The target is a bacterial Hpt domain-containing protein: MSEEKIVVHIDIDLEDLIPGFLDNRQKDIRNLESALQENDFETLRSIGHNLKGVGGGYGFSGITEMGAEIEKGAKASDPESVSDNVKKLSHYLSSVEIIYDEV

The starting antibody Fv, numbered sequentially along each chain, is: VH: QVQLVQSGAEVKKPGASVKVSCKASGYNFLLNIIHWVRQAPGQGLEWMGTIIAASVETNYAQKFQGRVSMTRDTSTSTVYMELSSLRYEDTAVYYCARELYTPGGGDFPFFLEALDYWGQGTLVTVSS VL: QSVLTQPASVSGSPGQSITISCTGTSSDDGYIDDVSWYQQHPGKAPKLMIYEASKRPSGVSSRFSGSKSGNTASLTISGLQAEDEADYYCFSPETVFISVFGGGTKLTVL

Here is the predicted structure of the unmutated complex.
Amino acid sequence: MSEEKIVVHIDIDLEDLIPGFLDNRQKDIRNLESALQENDFETLRSIGHNLKGVGGGYGFSGITEMGAEIEKGAKASDPESVSDNVKKLSHYLSSVEIIYDEV
Amino acid sequence: QVQLVQSGAEVKKPGASVKVSCKASGYNFLLNIIHWVRQAPGQGLEWMGTIIAASVETNYAQKFQGRVSMTRDTSTSTVYMELSSLRYEDTAVYYCARELYTPGGGDFPFFLEALDYWGQGTLVTVSS
Amino acid sequence: QSVLTQPASVSGSPGQSITISCTGTSSDDGYIDDVSWYQQHPGKAPKLMIYEASKRPSGVSSRFSGSKSGNTASLTISGLQAEDEADYYCFSPETVFISVFGGGTKLTVL
């Protein structure tokens, strides 16, 4: 079964910034996984809040949405909800395909 | 010195369209989520939608789906809101407003779903 | 028809404190931390007073404070002054991509 790609259109003037942005999201996933092992809900909440805020600036709505759900799960001290949304975020990042458009 | 400057007042007939501009200055235009908000005479604020400058992604309130279109022109740092099939009840002041963002602690700036800078407003009057 | 409920009006005397409430009808508490408050004087654009439920932007008087409890956000104005007479709006996400304003509250300073 082929994986469905998630297309994101971004202004070509931002092309040089996107690889660093995505690398930071992979670091966020590792930090989320570490915090989950320790049941550190404040760290989970903080990372979720940050993901919610950084996703919208470039149109990565999946990052925004999953960040919001991670923050919500962390506030509720619900590790299963947080774990599920960390997995969804990881899948989203592996599935995104960026098309750089001219202005 | 962040500034949002909107186009001037307009008078339109029912059934026409209006296109309001909002020119941003004093910051990087591609770091923009612009909201459009209107206010009919003597009424409260009504959220219409957003446009993300970096990707042109838009989100519209359901009430305006099919009638509103938001676009941008990066070369002039300008966002546009177009409302079609105008009715008398569309008479209002139309505002653009910028979503507040802060530096992300050595990461990219992040957005806080609050409106820190507003345009001066554009009165659109729909009359016969 | 507001999707967030605010009282239509409140009043207070100079020097008093007043509180304006903003209540959602949703049981989803996830957005109460994202509420912002705006002051609007007649003929002017709104001004951001509070964001993320309780934070003040630079340049906003410490007389303005925000708080939350359950599904209700509140704006409190202490040391009420004549220039505080204005309309006040709360603003909140309805979903992460769709936002709504409260119906607005007219504050009268007597």

All structures and binding effects here are model predictions, and experiments might show something different.

## Step 1: heavy-chain S55N

Heavy-chain S55N, in CDR-H2, leaves predicted binding about the same. Serine only grazes target H9, Y58 and G59, whereas asparagine rests against G59 and hydrogen-bonds to its backbone. The new bond may do little more than repay the cost of removing water from the amide. Serine stays.

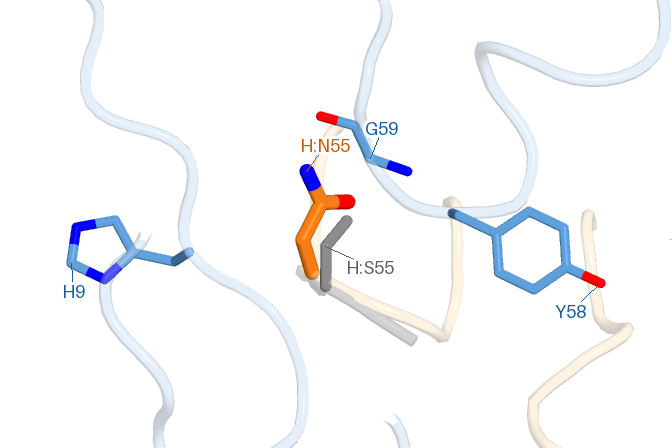
Heavy-chain S55N is shown near target H9, Y58 and G59, with the old side chain gray, the new one orange and target residues blue. Here and below, any dashes link polar atoms that lie close in one sampled model; the description keeps to bonds found in a majority of the models.

## Step 2: heavy-chain D107V

With heavy-chain D107V, in CDR-H3, the design ranks about level with the start. Aspartate hydrogen-bonds to target N24 and forms a salt bridge with R25, while valine makes no lasting contact. These polar links apparently add little when made from this position. The edit is not kept.

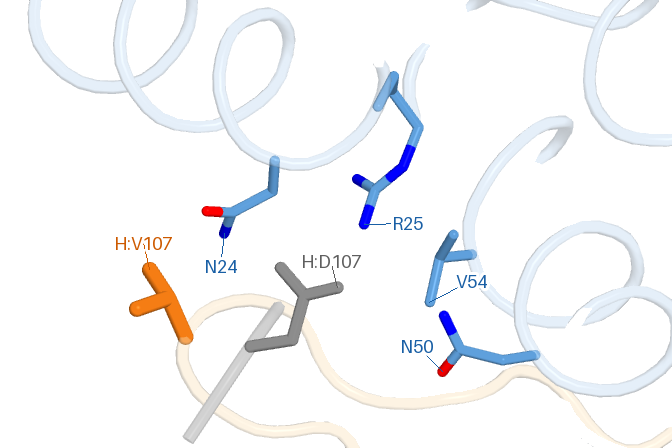
Heavy-chain D107V is shown with target N24, R25, N50 and V54.

## Step 3: light-chain F97L

Light-chain F97L, in CDR-L3, is predicted to weaken binding. Phenylalanine lies along a target helix at S61, T64 and E65, and leucine loses E65. Light-chain V96 picks up target T64 and E65, while heavy-chain T74 loses target V103. A broad, flat ring probably covers this helix surface better than a smaller branched chain, and phenylalanine is retained.

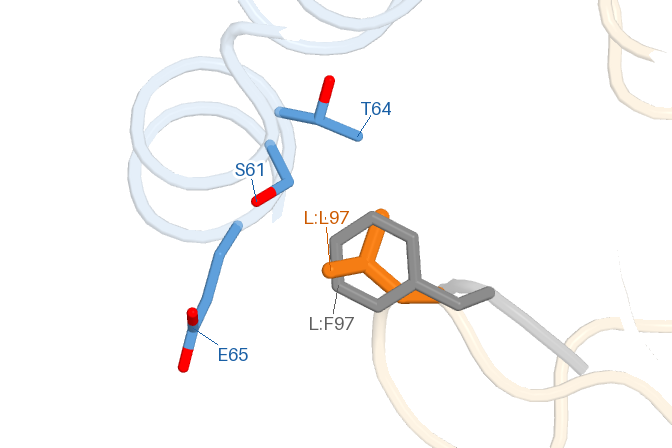
Light-chain F97L is shown beside target S61, T64 and E65.

## Step 4: light-chain D33E

Predicted binding hardly changes with light-chain D33E, in CDR-L1. Either acid forms a salt bridge with target K75, but the longer glutamate also approaches the like charge of target E71. Elsewhere, heavy-chain L31 replaces heavy-chain A54 against target Y58, and heavy-chain T74 loses target V103. The extra reach brings no apparent benefit, and aspartate stays.

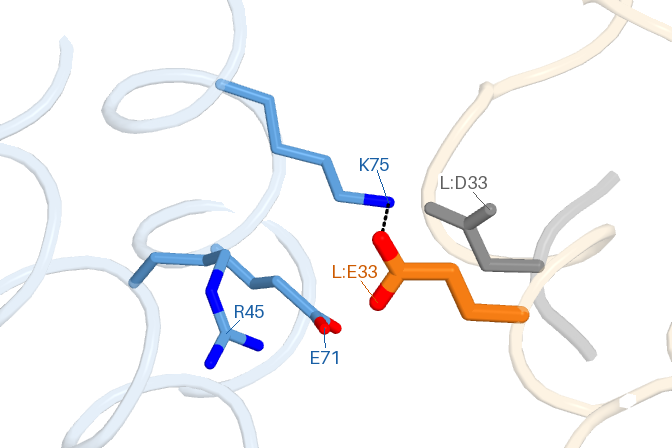
Light-chain D33E is shown with target R45, E71 and K75.

## Step 5: heavy-chain E57D

Heavy-chain E57D, in CDR-H2, gives neither a predicted gain nor a loss. Glutamate skims target G59 and S61, and the shorter aspartate skims only G59. Heavy-chain L31 also gains contact with target Y58. The acid seems too loosely engaged for its length to matter, and the edit is left out.

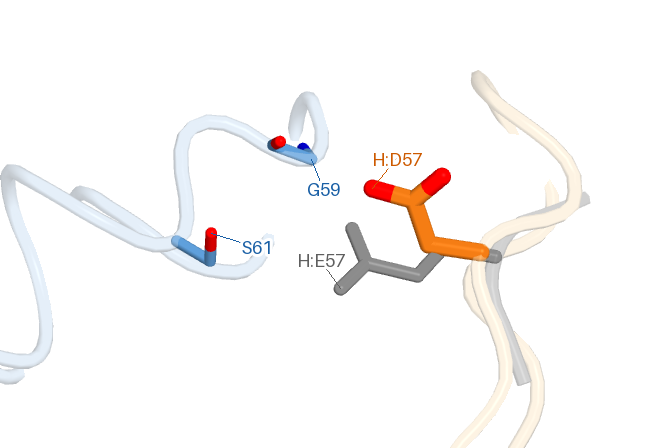
Heavy-chain E57D is shown near target G59 and S61.

## Step 6: light-chain D34S

The design with light-chain D34S, in CDR-L1, ranks about the same as the start. The salt bridge to target K52 gives way to a faint touch, suggesting that this charge pair is dispensable. Heavy-chain T74 again leaves target V103 without evident cost. The starting sequence remains the best design so far.

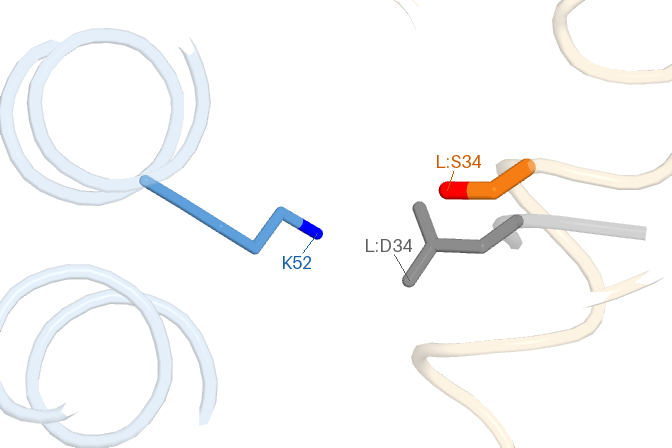
Light-chain D34S is shown beside target K52.

## Step 7: heavy-chain F110M

Heavy-chain F110M, in CDR-H3, is predicted to improve binding. Phenylalanine sits against target G53 and V54, and methionine keeps both while reaching N50 on the same helix. Its flexible, nonpolar chain may follow the surface around the glycine more closely than a rigid ring can. This becomes the best design so far.

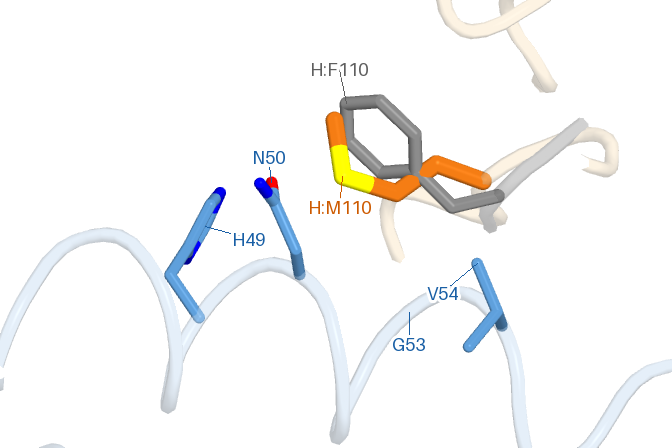
Heavy-chain F110M is shown with target H49, N50, G53 and V54.

## Step 8: heavy-chain S55T

Heavy-chain S55T, in CDR-H2, brings a large predicted loss against the best design so far. Like serine, threonine only brushes target H9, Y58 and G59, and heavy-chain P109 gains contact with target Y58. These contacts do not explain the loss. Since asparagine is tolerated here, threonine's branch next to the backbone is a likelier cause than size alone. Serine is retained.

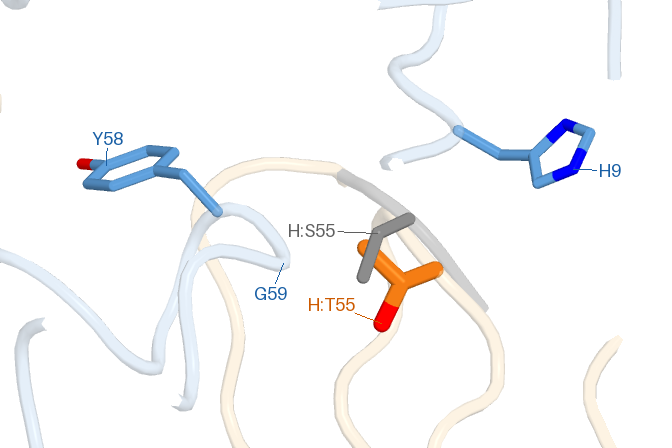
Heavy-chain S55T is shown near target H9, Y58 and G59.

## Step 9: light-chain F97D

With light-chain F97D, in CDR-L3, the design is predicted to bind much more weakly. The ring's contacts with target S61, T64 and E65 disappear, and a negative charge arrives near E65. Light-chain V96 loses target K52, although light-chain D28 gains a salt bridge with target K72. Lost coverage plus repulsion would explain why aspartate fares worse than leucine. The edit is dropped.

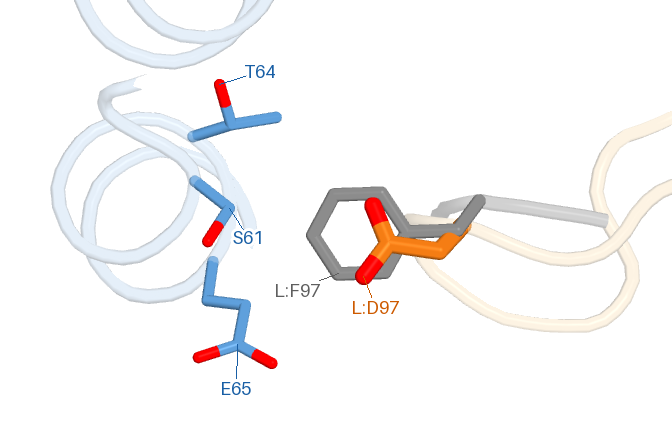
Light-chain F97D is shown beside target S61, T64 and E65.

## Step 10: light-chain D33N

Light-chain D33N, in CDR-L1, ranks lower than the best design so far. Asparagine has roughly the shape of aspartate but no charge, and the salt bridge with target K75 fades to a marginal contact. Glutamate preserves both the bridge and the ranking, so negative charge appears to be what matters. Aspartate stays.

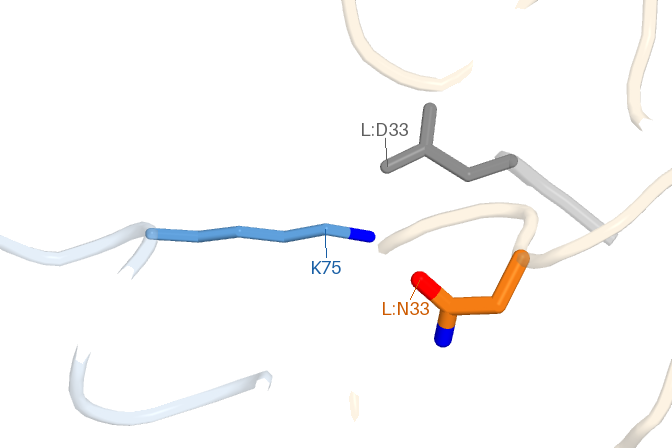
Light-chain D33N is shown with target K75.

## Step 11: heavy-chain F108E

Heavy-chain F108E, in CDR-H3, is predicted to strengthen binding. Phenylalanine lies against target L17, G20, F21 and Y58. Glutamate keeps target F21, meets V54, hydrogen-bonds to N24 and forms a salt bridge with R25, taking over the polar links of heavy-chain D107. The backbone of heavy-chain G106 also bonds to target N24, while heavy-chain I33 loses target G57.

Glutamate plausibly suits this mixed patch because its carbon stem can lie against nonpolar residues while its acidic tip meets polar ones. The same partners seem to matter little in step 2, so their value may depend on where the acid is anchored. The edit is carried forward with F110M.

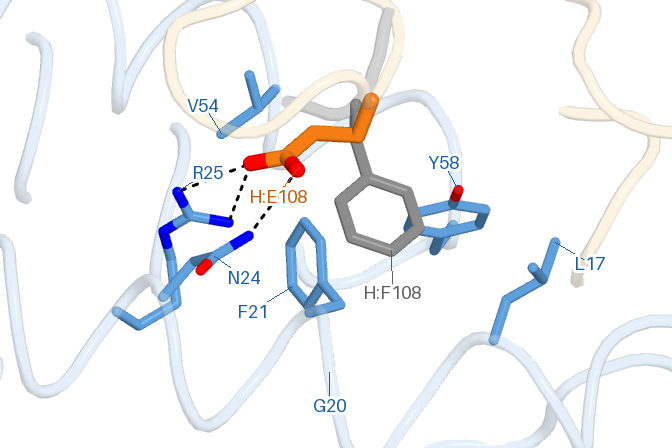
Heavy-chain F108E is shown among target L17, G20, F21, N24, R25, V54 and Y58.

## Step 12: heavy-chain P109L

Heavy-chain P109L, in CDR-H3, gives a predicted gain. Proline makes only glancing contact with target G53, V54 and Y58, whereas leucine's backbone hydrogen-bonds to Y58. Replacing proline frees the backbone and restores its amide hydrogen, which may matter more than the leucine side chain itself.

Other contacts shift too. Heavy-chain L31 reaches target L14, and heavy-chain I33 moves from target G56 to G57. Heavy-chain G106 and E108 lose target N24 and V54, respectively. The edit joins F108E and F110M in the best design so far.

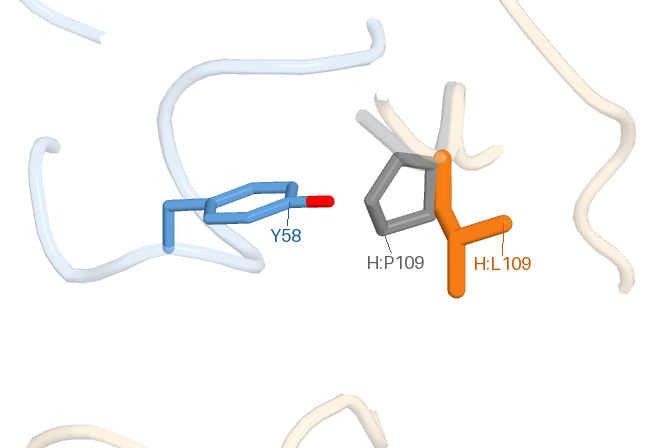
Heavy-chain P109L is shown beside target Y58.

## Step 13: heavy-chain I33V

Heavy-chain I33V, in CDR-H1, is predicted to impair binding. Isoleucine rests on target G57, which valine, a carbon shorter, scarcely reaches. Because glycine has no side chain, the binder probably has to supply the length needed for close contact. Heavy-chain E108 settles against target N24, but this does not make up the difference, and isoleucine is retained.

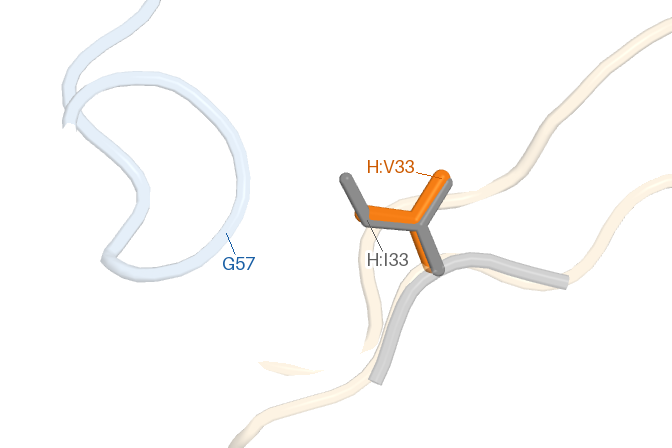
Heavy-chain I33V is shown with target G57.

## Step 14: light-chain D29S

Light-chain D29S, in CDR-L1, has little effect on predicted binding. Neither aspartate nor serine holds a lasting contact with the target, which fits a position that contributes little to the interface. The edit is not carried forward.

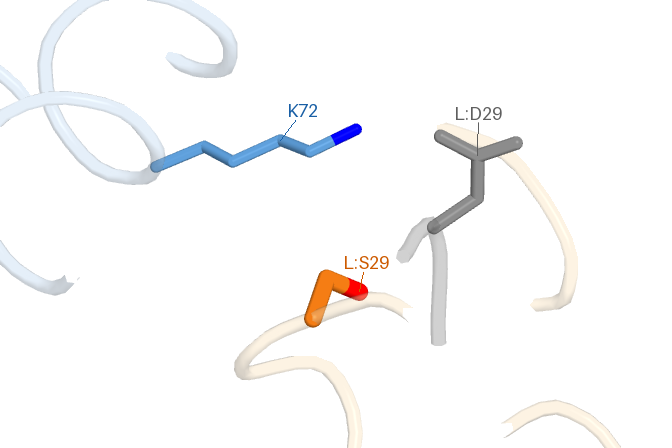
Light-chain D29S is shown with target K72, with the old binder laid onto the new pose.

## The final design

The overall best design comes from step 12 and carries heavy-chain F108E, P109L and F110M. It ranks far higher than the start, and its interface is predicted with confidence.

Its sequence is: VH: QVQLVQSGAEVKKPGASVKVSCKASGYNFLLNIIHWVRQAPGQGLEWMGTIIAASVETNYAQKFQGRVSMTRDTSTSTVYMELSSLRYEDTAVYYCARELYTPGGGDELMFLEALDYWGQGTLVTVSS VL: QSVLTQPASVSGSPGQSITISCTGTSSDDGYIDDVSWYQQHPGKAPKLMIYEASKRPSGVSSRFSGSKSGNTASLTISGLQAEDEADYYCFSPETVFISVFGGGTKLTVL

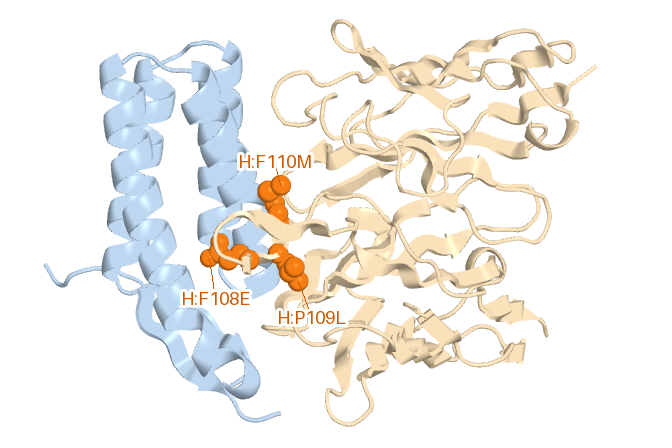
The whole final complex is shown with the target pale blue, the binder pale orange and the side chains changed by heavy-chain F108E, P109L and F110M as orange spheres.

## What this target wants from a binder

In heavy-chain CDR-H3, the predictions favor glutamate at 108 to span target F21, N24 and R25, leucine over proline at 109 with a backbone bond to target Y58, and flexible methionine at 110 along the target helix from H49 to V54. These gains accumulate in sequence, so the later edits are only assessed alongside the earlier ones.

Around that loop, they favor keeping isoleucine's reach at heavy-chain 33 against target G57, an acid at light-chain 33 facing target K75, and an aromatic ring at light-chain 97 over target S61, T64 and E65. The acids at heavy-chain 107 and light-chain 29 and 34 each appear dispensable, so a modelled salt bridge alone does not mark a position as important.

The largest predicted penalties come from threonine at heavy-chain 55, where serine or asparagine is tolerated, and from aspartate at light-chain 97. The predictions also argue against leucine at light-chain 97, shortening heavy-chain I33 and neutralizing light-chain D33.